# Antibody Fv mutations against a DUF1653 protein

The target is a DUF1653 domain-containing protein from Lishizhenia.

Target sequence: MEHKVKDFPQYRRLFNGKSYYKITSSSEFVELQQVGEKWFCYQIKAAQYFEILRLNDMLETSDLYLEIPAQEYLTIEQQIAD

Starting Fv, numbered sequentially along each chain: VH: QVQLQESGPGLVKPSETLSLTCTVSGGSISGSTADWGWIRQPPGKGLEWIGSIDSDGSTYYNPSLKSRVTISVDTSKNQFSLKMNSMTAADTAVYYCARGIIIFLRYRGISYSKIFAYWGQGTLVTVSS VL: QSALTQPPSVSGAPGQRVAISCTGSSANIGEGGLVHWYQQLPRTAPKLLIYGNDQRNSGVPDRFSGSQSGTSASLVITGLQPEDEADYFCQSWDGSLDVVVFGTGTKVTVL

A model of the two together, with the target as the first chain:
Amino acid sequence: MEHKVKDFPQYRRLFNGKSYYKITSSSEFVELQQVGEKWFCYQIKAAQYFEILRLNDMLETSDLYLEIPAQEYLTIEQQIAD
Amino acid sequence: QVQLQESGPGLVKPSETLSLTCTVSGGSISGSTADWGWIRQPPGKGLEWIGSIDSDGSTYYNPSLKSRVTISVDTSKNQFSLKMNSMTAADTAVYYCARGIIIFLRYRGISYSKIFAYWGQGTLVTVSS
Amino acid sequence: QSALTQPPSVSGAPGQRVAISCTGSSANIGEGGLVHWYQQLPRTAPKLLIYGNDQRNSGVPDRFSGSQSGTSASLVITGLQPEDEADYFCQSWDGSLDVVVFGTGTKVTVL
């Protein structure tokens, strides 16, 4: 718990590569989600139960949410901005 | 990389209890968003969800099987287990353990669902005298 | 509760299009939930193919597509290949009962 609160942003990739995450605080993250061939950006404040659980699992470095370098996230984010 | 492996007896006598264990490797069973499921498939037939156990220890069972099923977790061994009482020939099937996850999608107003992302190889359980 | 209904089998020649229906209820498809699809090759465990009605899992060729309308969903395979011969299962989650429901399964045969 304590280690996760101090070190933002953190970056994750979903196990199947269809989502990328930028965790901006202990309660907020950005999700880049692939839908078909396009990527969409969602700003998420984790208030609902499943969103809180998902954020906790991302911070815990699980097999479902892989830790990635920031550049990997940014490459996908750039595609959306274009 | 998470891997799952079922273990237990391949033969069970009628009226006895089936006990199966799933060993999880390449990841911790204690994940916040993971749930751990048992699914079975009678030979030549379809898949039937038996039940699942989630990260807070809550269990969810197929209503048609609930009266005779118990799913449990042993975090010290990184395993979860299935017990099914009062076995009959109709319970002969391949039994799979699987790692479930909660997915989040913004599609037609529905944000959440459950999928089974990883499956064990399955183990055949035969109920015979 | 009840299994989702699928046709028992469909077939097509290589290169053709086949479609597999999955019919449920308002409790588990559409307003009730999303539909996911699994491919089960002979003598293997099921593998996630499509999730969230229409999202291909990683590594799944674009000839596989999913859709949902009303209380039904569909998996379509275009450009059918011999390796697509398998059993296909739809799956939903009835969120009101917190239960997982699988379809009855469809065998795809490549002629």
């Amino acid at each position: 718990m304590e280690h996760k609160v101090k070190d933002f942003p953190q970056y994750r990739r979903l196990f199947n590569g269809k989502s990328y995450y930028k965790i901006t605080s202990s309660s907020e993250f950005v999700e880049l989600q692939q839908v078909g061939e396009k990527w969409f950006c969602y700003q998420i404040k984790a208030a609902q139960y499943f969103e809180i659980l998902r954020l906790n699992d991302m911070l815990e470095t699980s097999d479902l949410y892989l830790e990635i370098p920031a550049q990997e996230y940014l490459t996908i984010e750039q595609q959306i901005a274009d | 990389q998470v891997q799952l492996q079922e273990s237990g007896p391949g033969l069970v006598k009628p009226s006895e209890t089936l006990s199966l264990t799933c060993t999880v490797s390449g990841g911790s069973i204690s994940g916040s968003t993971a749930d751990w499921g048992w699914i079975r498939q009678p030979p030549g037939k379809g898949l039937e969800w038996i039940g699942s156990i989630d990260s807070d220890g809550s269990t969810y069972y197929n209503p048609s099987l609930k009266s005779r099923v118990t799913i449990s977790v042993d975090t010290s061994k990184n395993q979860f287990s299935l017990k099914m009482n009062s076995m009959t020939a109709a319970d002969t099937a391949v039994y799979y353990c699987a790692r479930g996850i909660i997915i989040f999608l913004r599609y037609r107003g529905i944000s959440y669902s459950k999928i089974f992302a990883y499956w064990g190889q399955g183990t055949l359980v035969t109920v015979s005298s | 509760q009840s299994a989702l209904t699928q046709p028992p089998s469909v077939s097509g020649a290589p290169g053709q299009r086949v479609a597999i229906s999955c019919t449920g209820s308002s409790a588990n498809i559409g307003e009730g939930g999303l539909v996911h699809w699994y491919q089960q090759l002979p003598r293997t465990a099921p593998k996630l193919l499509i999730y969230g009605n229409d999202q291909r899992n990683s590594g799944v060729p674009d000839r596989f597509s999913g859709s949902q309308s009303g209380t039904s969903a569909s998996l379509v395979i275009t450009g059918l290949q011999p390796e697509d011969e398998a059993d296909y299962f739809c799956q939903s989650w009835d969120g009101s009962l917190d239960v997982v429901v699988f379809g009855t399964g469809t065998k795809v045969t490549v002629l």

All structures and outcomes described here are model predictions, and none is an experimental measurement.

## Step 1: heavy-chain F104T

Phe104 lies in CDR-H3, and its contacts are unknown because the model cannot reliably dock the starting design. With threonine there, predicted binding is improved, and the variant becomes the reference. Thr104 makes a backbone hydrogen bond with target Gln33. A smaller, polar side chain may let the loop settle more easily against this surface.

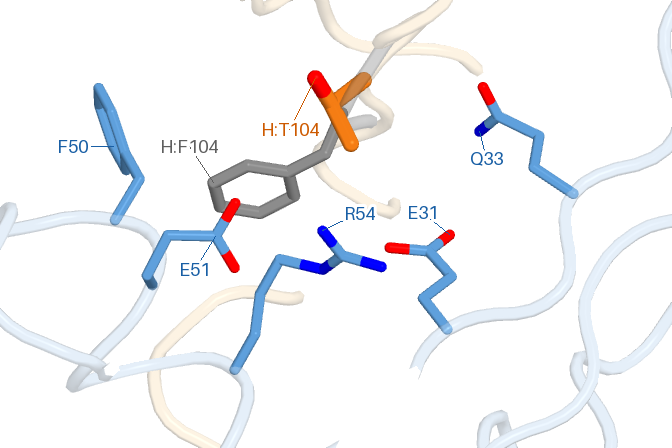
Heavy-chain F104T (old side chain gray, new orange) near target Glu31, Gln33, Phe50, Glu51 and Arg54 (blue). Each close-up shows one of several predicted models, with close polar atoms joined by dashes; some don't hold up in repeat predictions, and the text doesn't count them.

## Step 2: heavy-chain R106K + Y107L + Y118R

All three positions are in CDR-H3. Arg106 forms salt bridges with target Glu31 and Glu51 and lies against Tyr42 and Ile44. Tyr107 contacts target Val35, and Tyr118 meets target Phe15 and Leu64.

Predicted affinity falls sharply, and no reliable complex emerges. Lysine keeps the charge but lacks the broad guanidinium group suited to spanning two carboxylates. Losing two aromatic rings could matter as well.

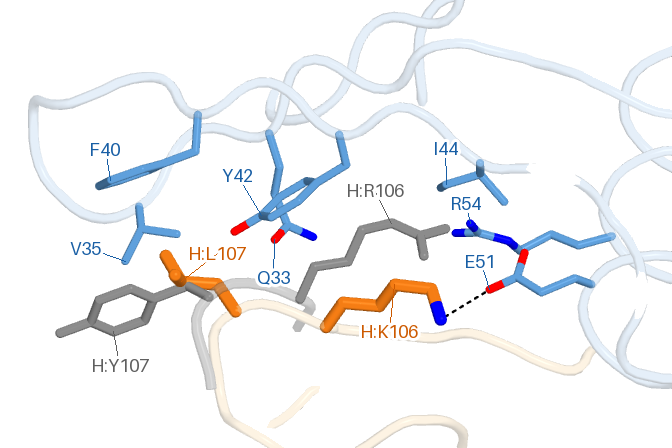
Heavy-chain R106K + Y107L with target Gln33, Val35, Tyr42, Ile44, Glu51 and Arg54.

## Step 3: heavy-chain G27H + I101H + light-chain Q55Y

Heavy-chain Gly27 grazes target Asp63, while Ile101 rests on target Phe15, Leu64 and Tyr65. Light-chain Gln55 contacts target Val35 and hydrogen-bonds to the Gly36 backbone.

The variant is much less likely to bind, by the model, which cannot place it. A polar histidine on a hydrophobic patch is one plausible cause, though the mutations are not separated.

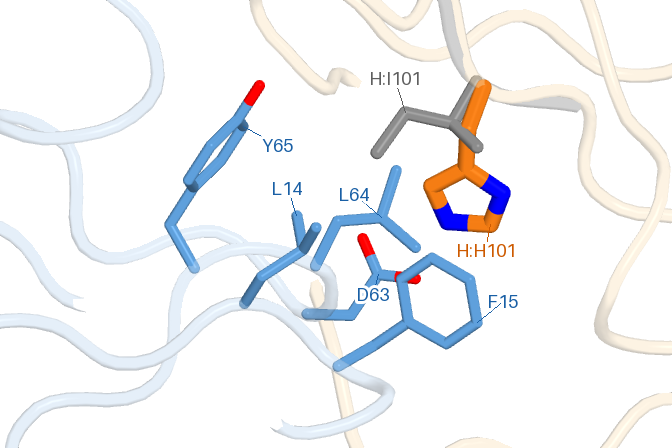
Heavy-chain I101H, laid onto the reference pose, near target Phe15, Leu64 and Tyr65.

## Step 4: light-chain Q55M + R56D + S58W

Each of these CDR-L2 residues makes a hydrogen bond involving backbone atoms: Gln55 with target Gly36, Arg56 with Lys18, and Ser58 with Asn16.

Predicted binding is far weaker, and the docking becomes uncertain. Methionine and tryptophan probably cannot reproduce the bonds of the polar side chains they replace, and the charge reversal may disturb the loop.

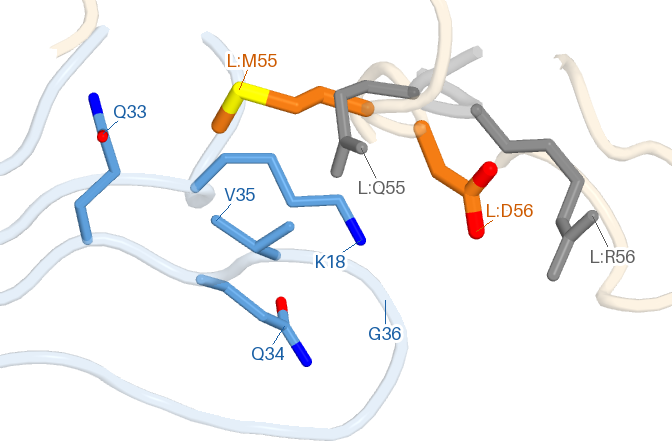
Light-chain Q55M + R56D near target Lys18, Val35 and Gly36.

## Step 5: heavy-chain S32T + Y107V + light-chain S58R

Heavy-chain Ser32, in CDR-H1, touches target Leu53 and hydrogen-bonds to Asp57. Heavy-chain Tyr107 contacts target Val35, and light-chain Ser58 bonds to the target Asn16 backbone.

Predicted binding is reduced. Val107 retains its contact, but Thr32 only skims target Asp57, Thr61 and Asp63, and Arg58 touches Asn16 without bonding. Heavy-chain Thr33 also loses contact with target Arg54. The missing hydrogen bonds may account for the decline.

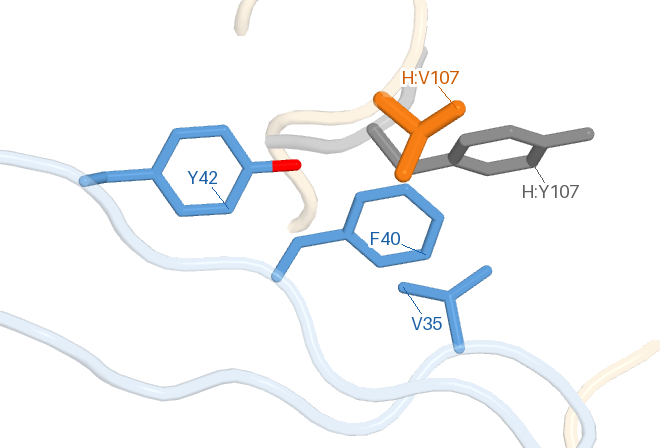
Heavy-chain Y107V beside target Val35, Phe40 and Tyr42.

## Step 6: heavy-chain A34S + I115V + light-chain Y51R

Heavy-chain Ala34 is in slight contact with target Asp57 and Leu64, and Ile115 rests on target Phe15. Light-chain Tyr51, a framework residue, lies against target Lys18.

Predicted affinity drops steeply, leaving no dependable binding mode. Arginine at light-chain 51 would put a positive charge beside the target lysine, so repulsion is a reasonable suspect.

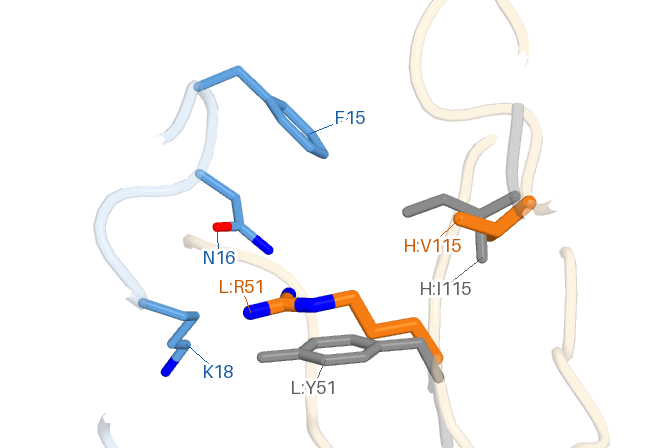
Light-chain Y51R + heavy-chain I115V, laid onto the reference pose, near target Phe15, Asn16 and Lys18.

## Step 7: heavy-chain I102T + Y107H + K114R

Within CDR-H3, Ile102 contacts target Phe50, Tyr107 contacts target Val35, and Lys114 has no persistent partner.

Predicted binding is stronger, and this variant becomes the reference. Thr102 keeps the Phe50 contact, His107 brushes target Gln33 and Tyr42, and Arg114 remains free. Heavy-chain Thr33 gains contact with target Phe50 and Arg106 with Gln33, while light-chain Tyr51 now hydrogen-bonds to target Asn16. Heavy-chain Tyr112 and Ile115 lose contacts. The gain may reflect a reseating of the loop, and no single mutation can be credited.

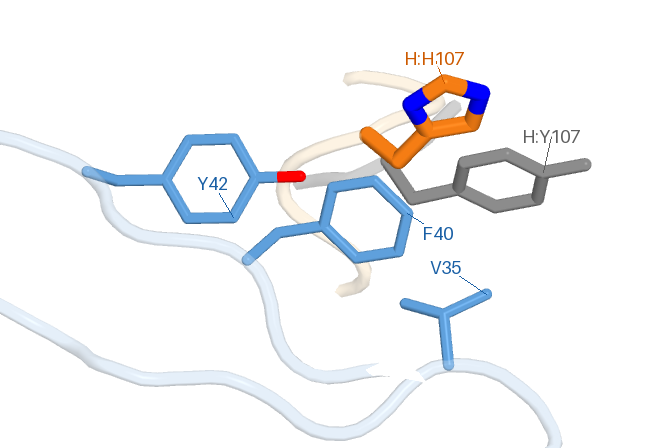
Heavy-chain Y107H beside target Val35, Phe40 and Tyr42.

## Step 8: heavy-chain S28K + S32R + Y112I

In the new reference, Ser28 and Tyr112 have no lasting target contact, and Ser32 only grazes target Leu53 and Asp57.

Predicted binding is essentially unchanged, so the reference stays. Arg32 lies against Leu53 and makes a backbone hydrogen bond with Asp57, but no salt bridge. Lys28 just reaches target Asp63, and Ile112 has no partner. These additions appear too peripheral to matter.

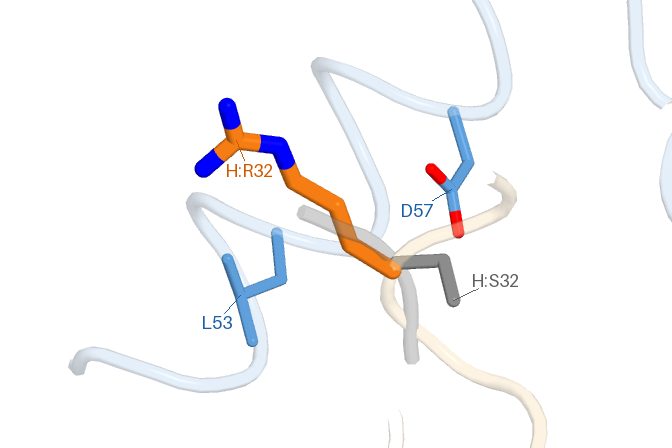
Heavy-chain S32R beside target Leu53 and Asp57.

## Step 9: heavy-chain T102I + T104F + H107Y

These mutations restore three starting residues. Thr102 contacts target Phe50, Thr104 hydrogen-bonds with target Gln33 and Arg54, and His107 lightly touches target Gln33 and Tyr42.

By the model, the variant is far less likely to bind. The pose shifts: Phe104 lies against Phe50 and Arg54 but loses the Arg54 hydrogen bond, and heavy-chain Arg106 loses its packing against target Glu31 and Gln33. Several hydrophobic contacts return without compensating. Together with step 1, this suggests that phenylalanine at 104 seats the loop poorly.

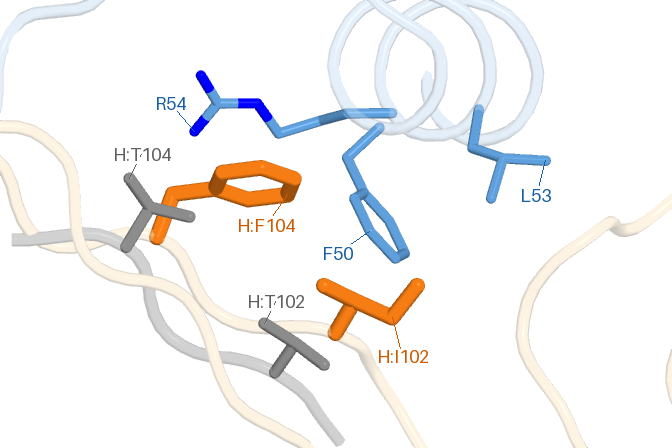
Heavy-chain T104F + T102I near target Phe50, Leu53 and Arg54.

## Step 10: light-chain V99I

Val99, in CDR-L3, makes no sustained contact with the target. Predicted affinity stays about level, and the mutation is not kept. Ile99 also lacks a partner, as fits a conservative change outside the interface.

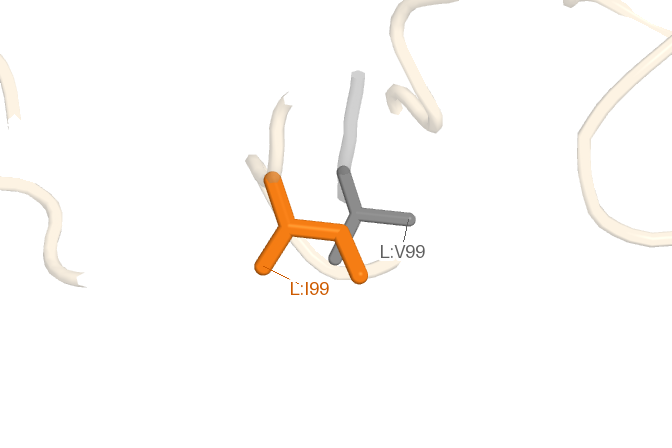
Light-chain V99I, with no target residue near enough to draw.

## Step 11: heavy-chain R99N + R106K + light-chain N57T

Heavy-chain Arg99 forms a salt bridge with target Asp63 and contacts Leu64, while Arg106 bridges target Glu31 and Glu51. Light-chain Asn57 skims target Phe15 and Asn16.

Predicted binding is greatly reduced, with no credible docked structure. Asparagine cannot form a salt bridge, and R106K accompanies a collapse here as in step 2. Both arginines look important, although neither is tested alone.

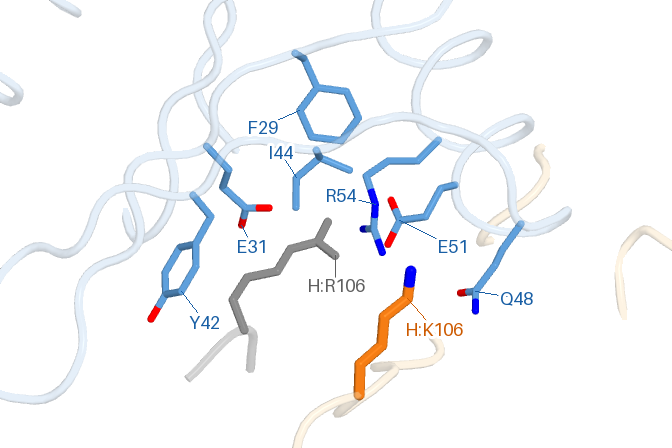
Heavy-chain R106K, laid onto the reference pose, among target Glu31, Tyr42, Ile44, Glu51 and Arg54.

## Step 12: heavy-chain T33R

Thr33, in CDR-H1, sits against Phe50, Leu53, Arg54 and Asp57 of a target helix, with side-chain and backbone hydrogen bonds to Asp57.

This mutation alone makes predicted binding much weaker, and the model no longer settles on a pose. Although arginine could pair with an aspartate, it is probably too large for this snug site and would bring its charge close to Arg54.

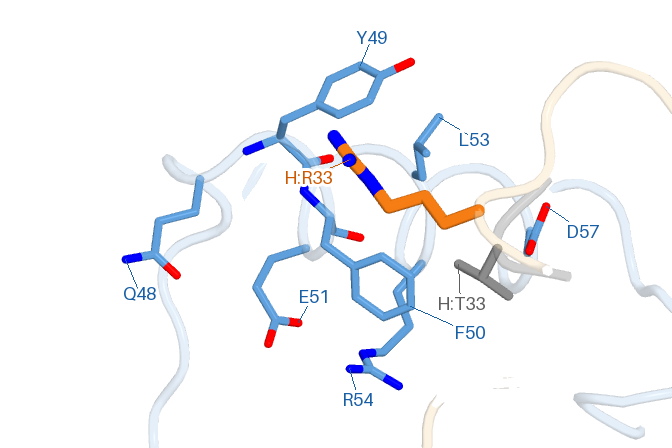
Heavy-chain T33R, laid onto the reference pose, against target Phe50, Leu53, Arg54 and Asp57.

## Step 13: heavy-chain G26L + S32R + S55V

All three residues make only glancing target contacts: Gly26 with Asp63, Ser32 with Leu53 and Asp57, and Ser55 with Leu53.

Predicted binding holds roughly steady, and the reference is retained. Arg32 repeats its step 8 contacts, Leu26 still only brushes Asp63, and Val55 has no stable partner. Heavy-chain Val2 loses its packing against Asp63. Small gains and losses at the rim may cancel.

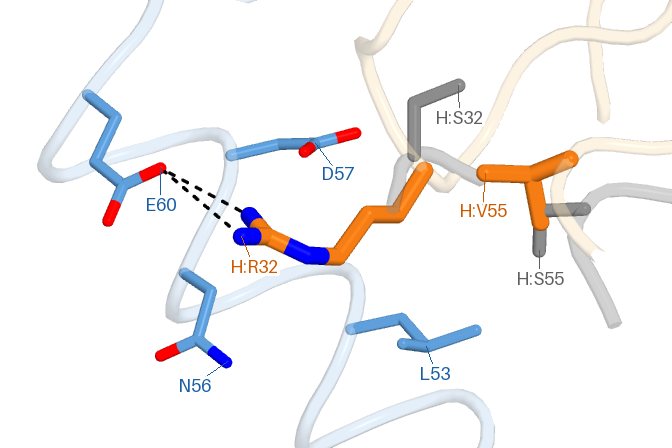
Heavy-chain S32R + S55V near target Leu53, Asn56, Asp57 and Glu60.

## Step 14: heavy-chain S28K + Y112I + light-chain W93Y

Heavy-chain Ser28 and Tyr112 and light-chain Trp93 all lack persistent target contacts.

Predicted affinity rises, making this variant the reference. Lys28 forms a salt bridge with target Glu60, while Ile112 and Tyr93 remain unengaged. The bridge is a plausible contributor, but step 8 contains both heavy-chain mutations with neither bridge nor gain. Keeping Ser32, or an indirect effect of W93Y, may make the difference.

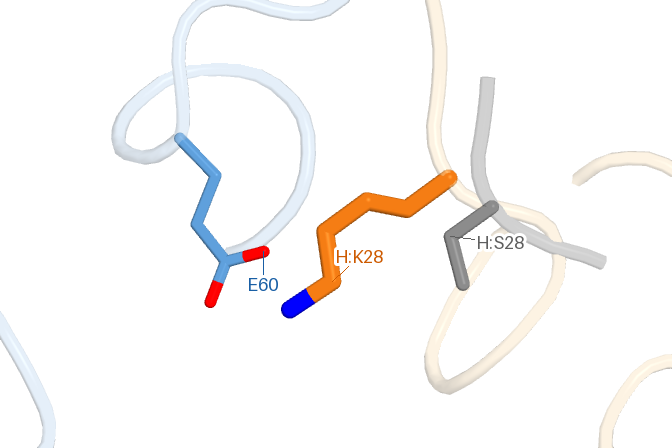
Heavy-chain S28K beside target Glu60.

## Step 15: heavy-chain S32R + A117D + light-chain G32S

Heavy-chain Ser32 grazes target Leu53 and Asp57, and Ala117 rests on target Phe15. Light-chain Gly32 has no steady partner.

Predicted affinity falls markedly, and the complex cannot be modelled with confidence. Since S32R is tolerated in steps 8 and 13, the likelier cause is the aspartate placed against a hydrophobic ring, though G32S is not excluded.

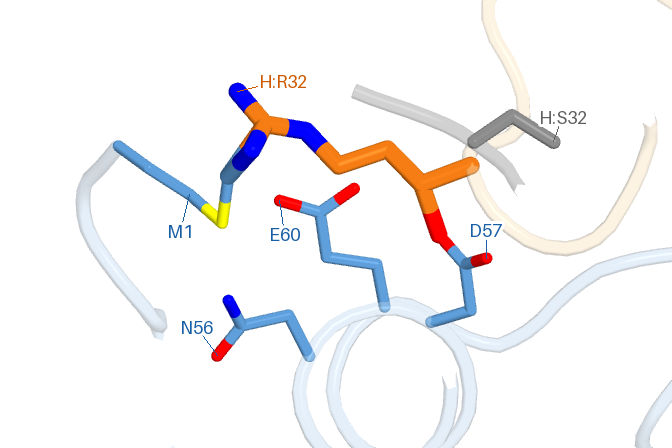
Heavy-chain S32R near target Met1, Asn56, Asp57 and Glu60.

## Final design

The best design is the step 14 variant, carrying heavy-chain S28K + I102T + F104T + Y107H + Y112I + K114R + light-chain W93Y. Its predicted binding is far stronger than that of the starting design, and its interface is modelled with moderate confidence.

Final sequence: VH: QVQLQESGPGLVKPSETLSLTCTVSGGKISGSTADWGWIRQPPGKGLEWIGSIDSDGSTYYNPSLKSRVTISVDTSKNQFSLKMNSMTAADTAVYYCARGITITLRHRGISISRIFAYWGQGTLVTVSS VL: QSALTQPPSVSGAPGQRVAISCTGSSANIGEGGLVHWYQQLPRTAPKLLIYGNDQRNSGVPDRFSGSQSGTSASLVITGLQPEDEADYFCQSYDGSLDVVVFGTGTKVTVL

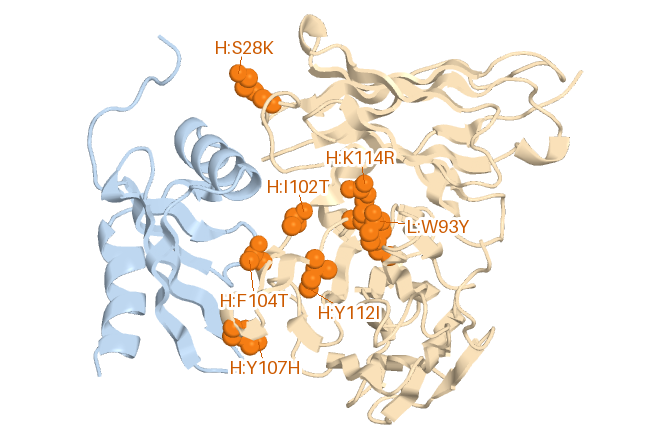
The final complex, with the target pale blue, the binder pale orange and side chains that differ from the start as orange spheres.

## What the predictions favor

The heavy chain carries most of the modelled interface, and single mutations give the clearest evidence at two of its positions. The predictions favor a small hydroxyl side chain at both: Thr33 against target Asp57 and its helix, and Thr104 beside target Gln33 and Arg54.

Combined mutations suggest placing positive charge opposite the target's acids: heavy-chain Arg106 at Glu31 and Glu51, Arg99 at Asp63 and, more tentatively, Lys28 at Glu60. Target Phe15 and Leu64 appear to prefer nonpolar partners, supplied by heavy-chain Ile101 and Ala117. Heavy-chain Thr102 and His107 suffice to cover target Phe50 and Val35, while light-chain Tyr51 and Ser58 offer uncharged polar groups near target Asn16.

The predictions argue against arginine at heavy-chain 33 and phenylalanine at 104. Less directly, they disfavor lysine at heavy-chain 106, polar or charged groups against target Phe15, positive charge beside target Lys18, and bulky replacements for the hydrogen-bonding residues of CDR-L2.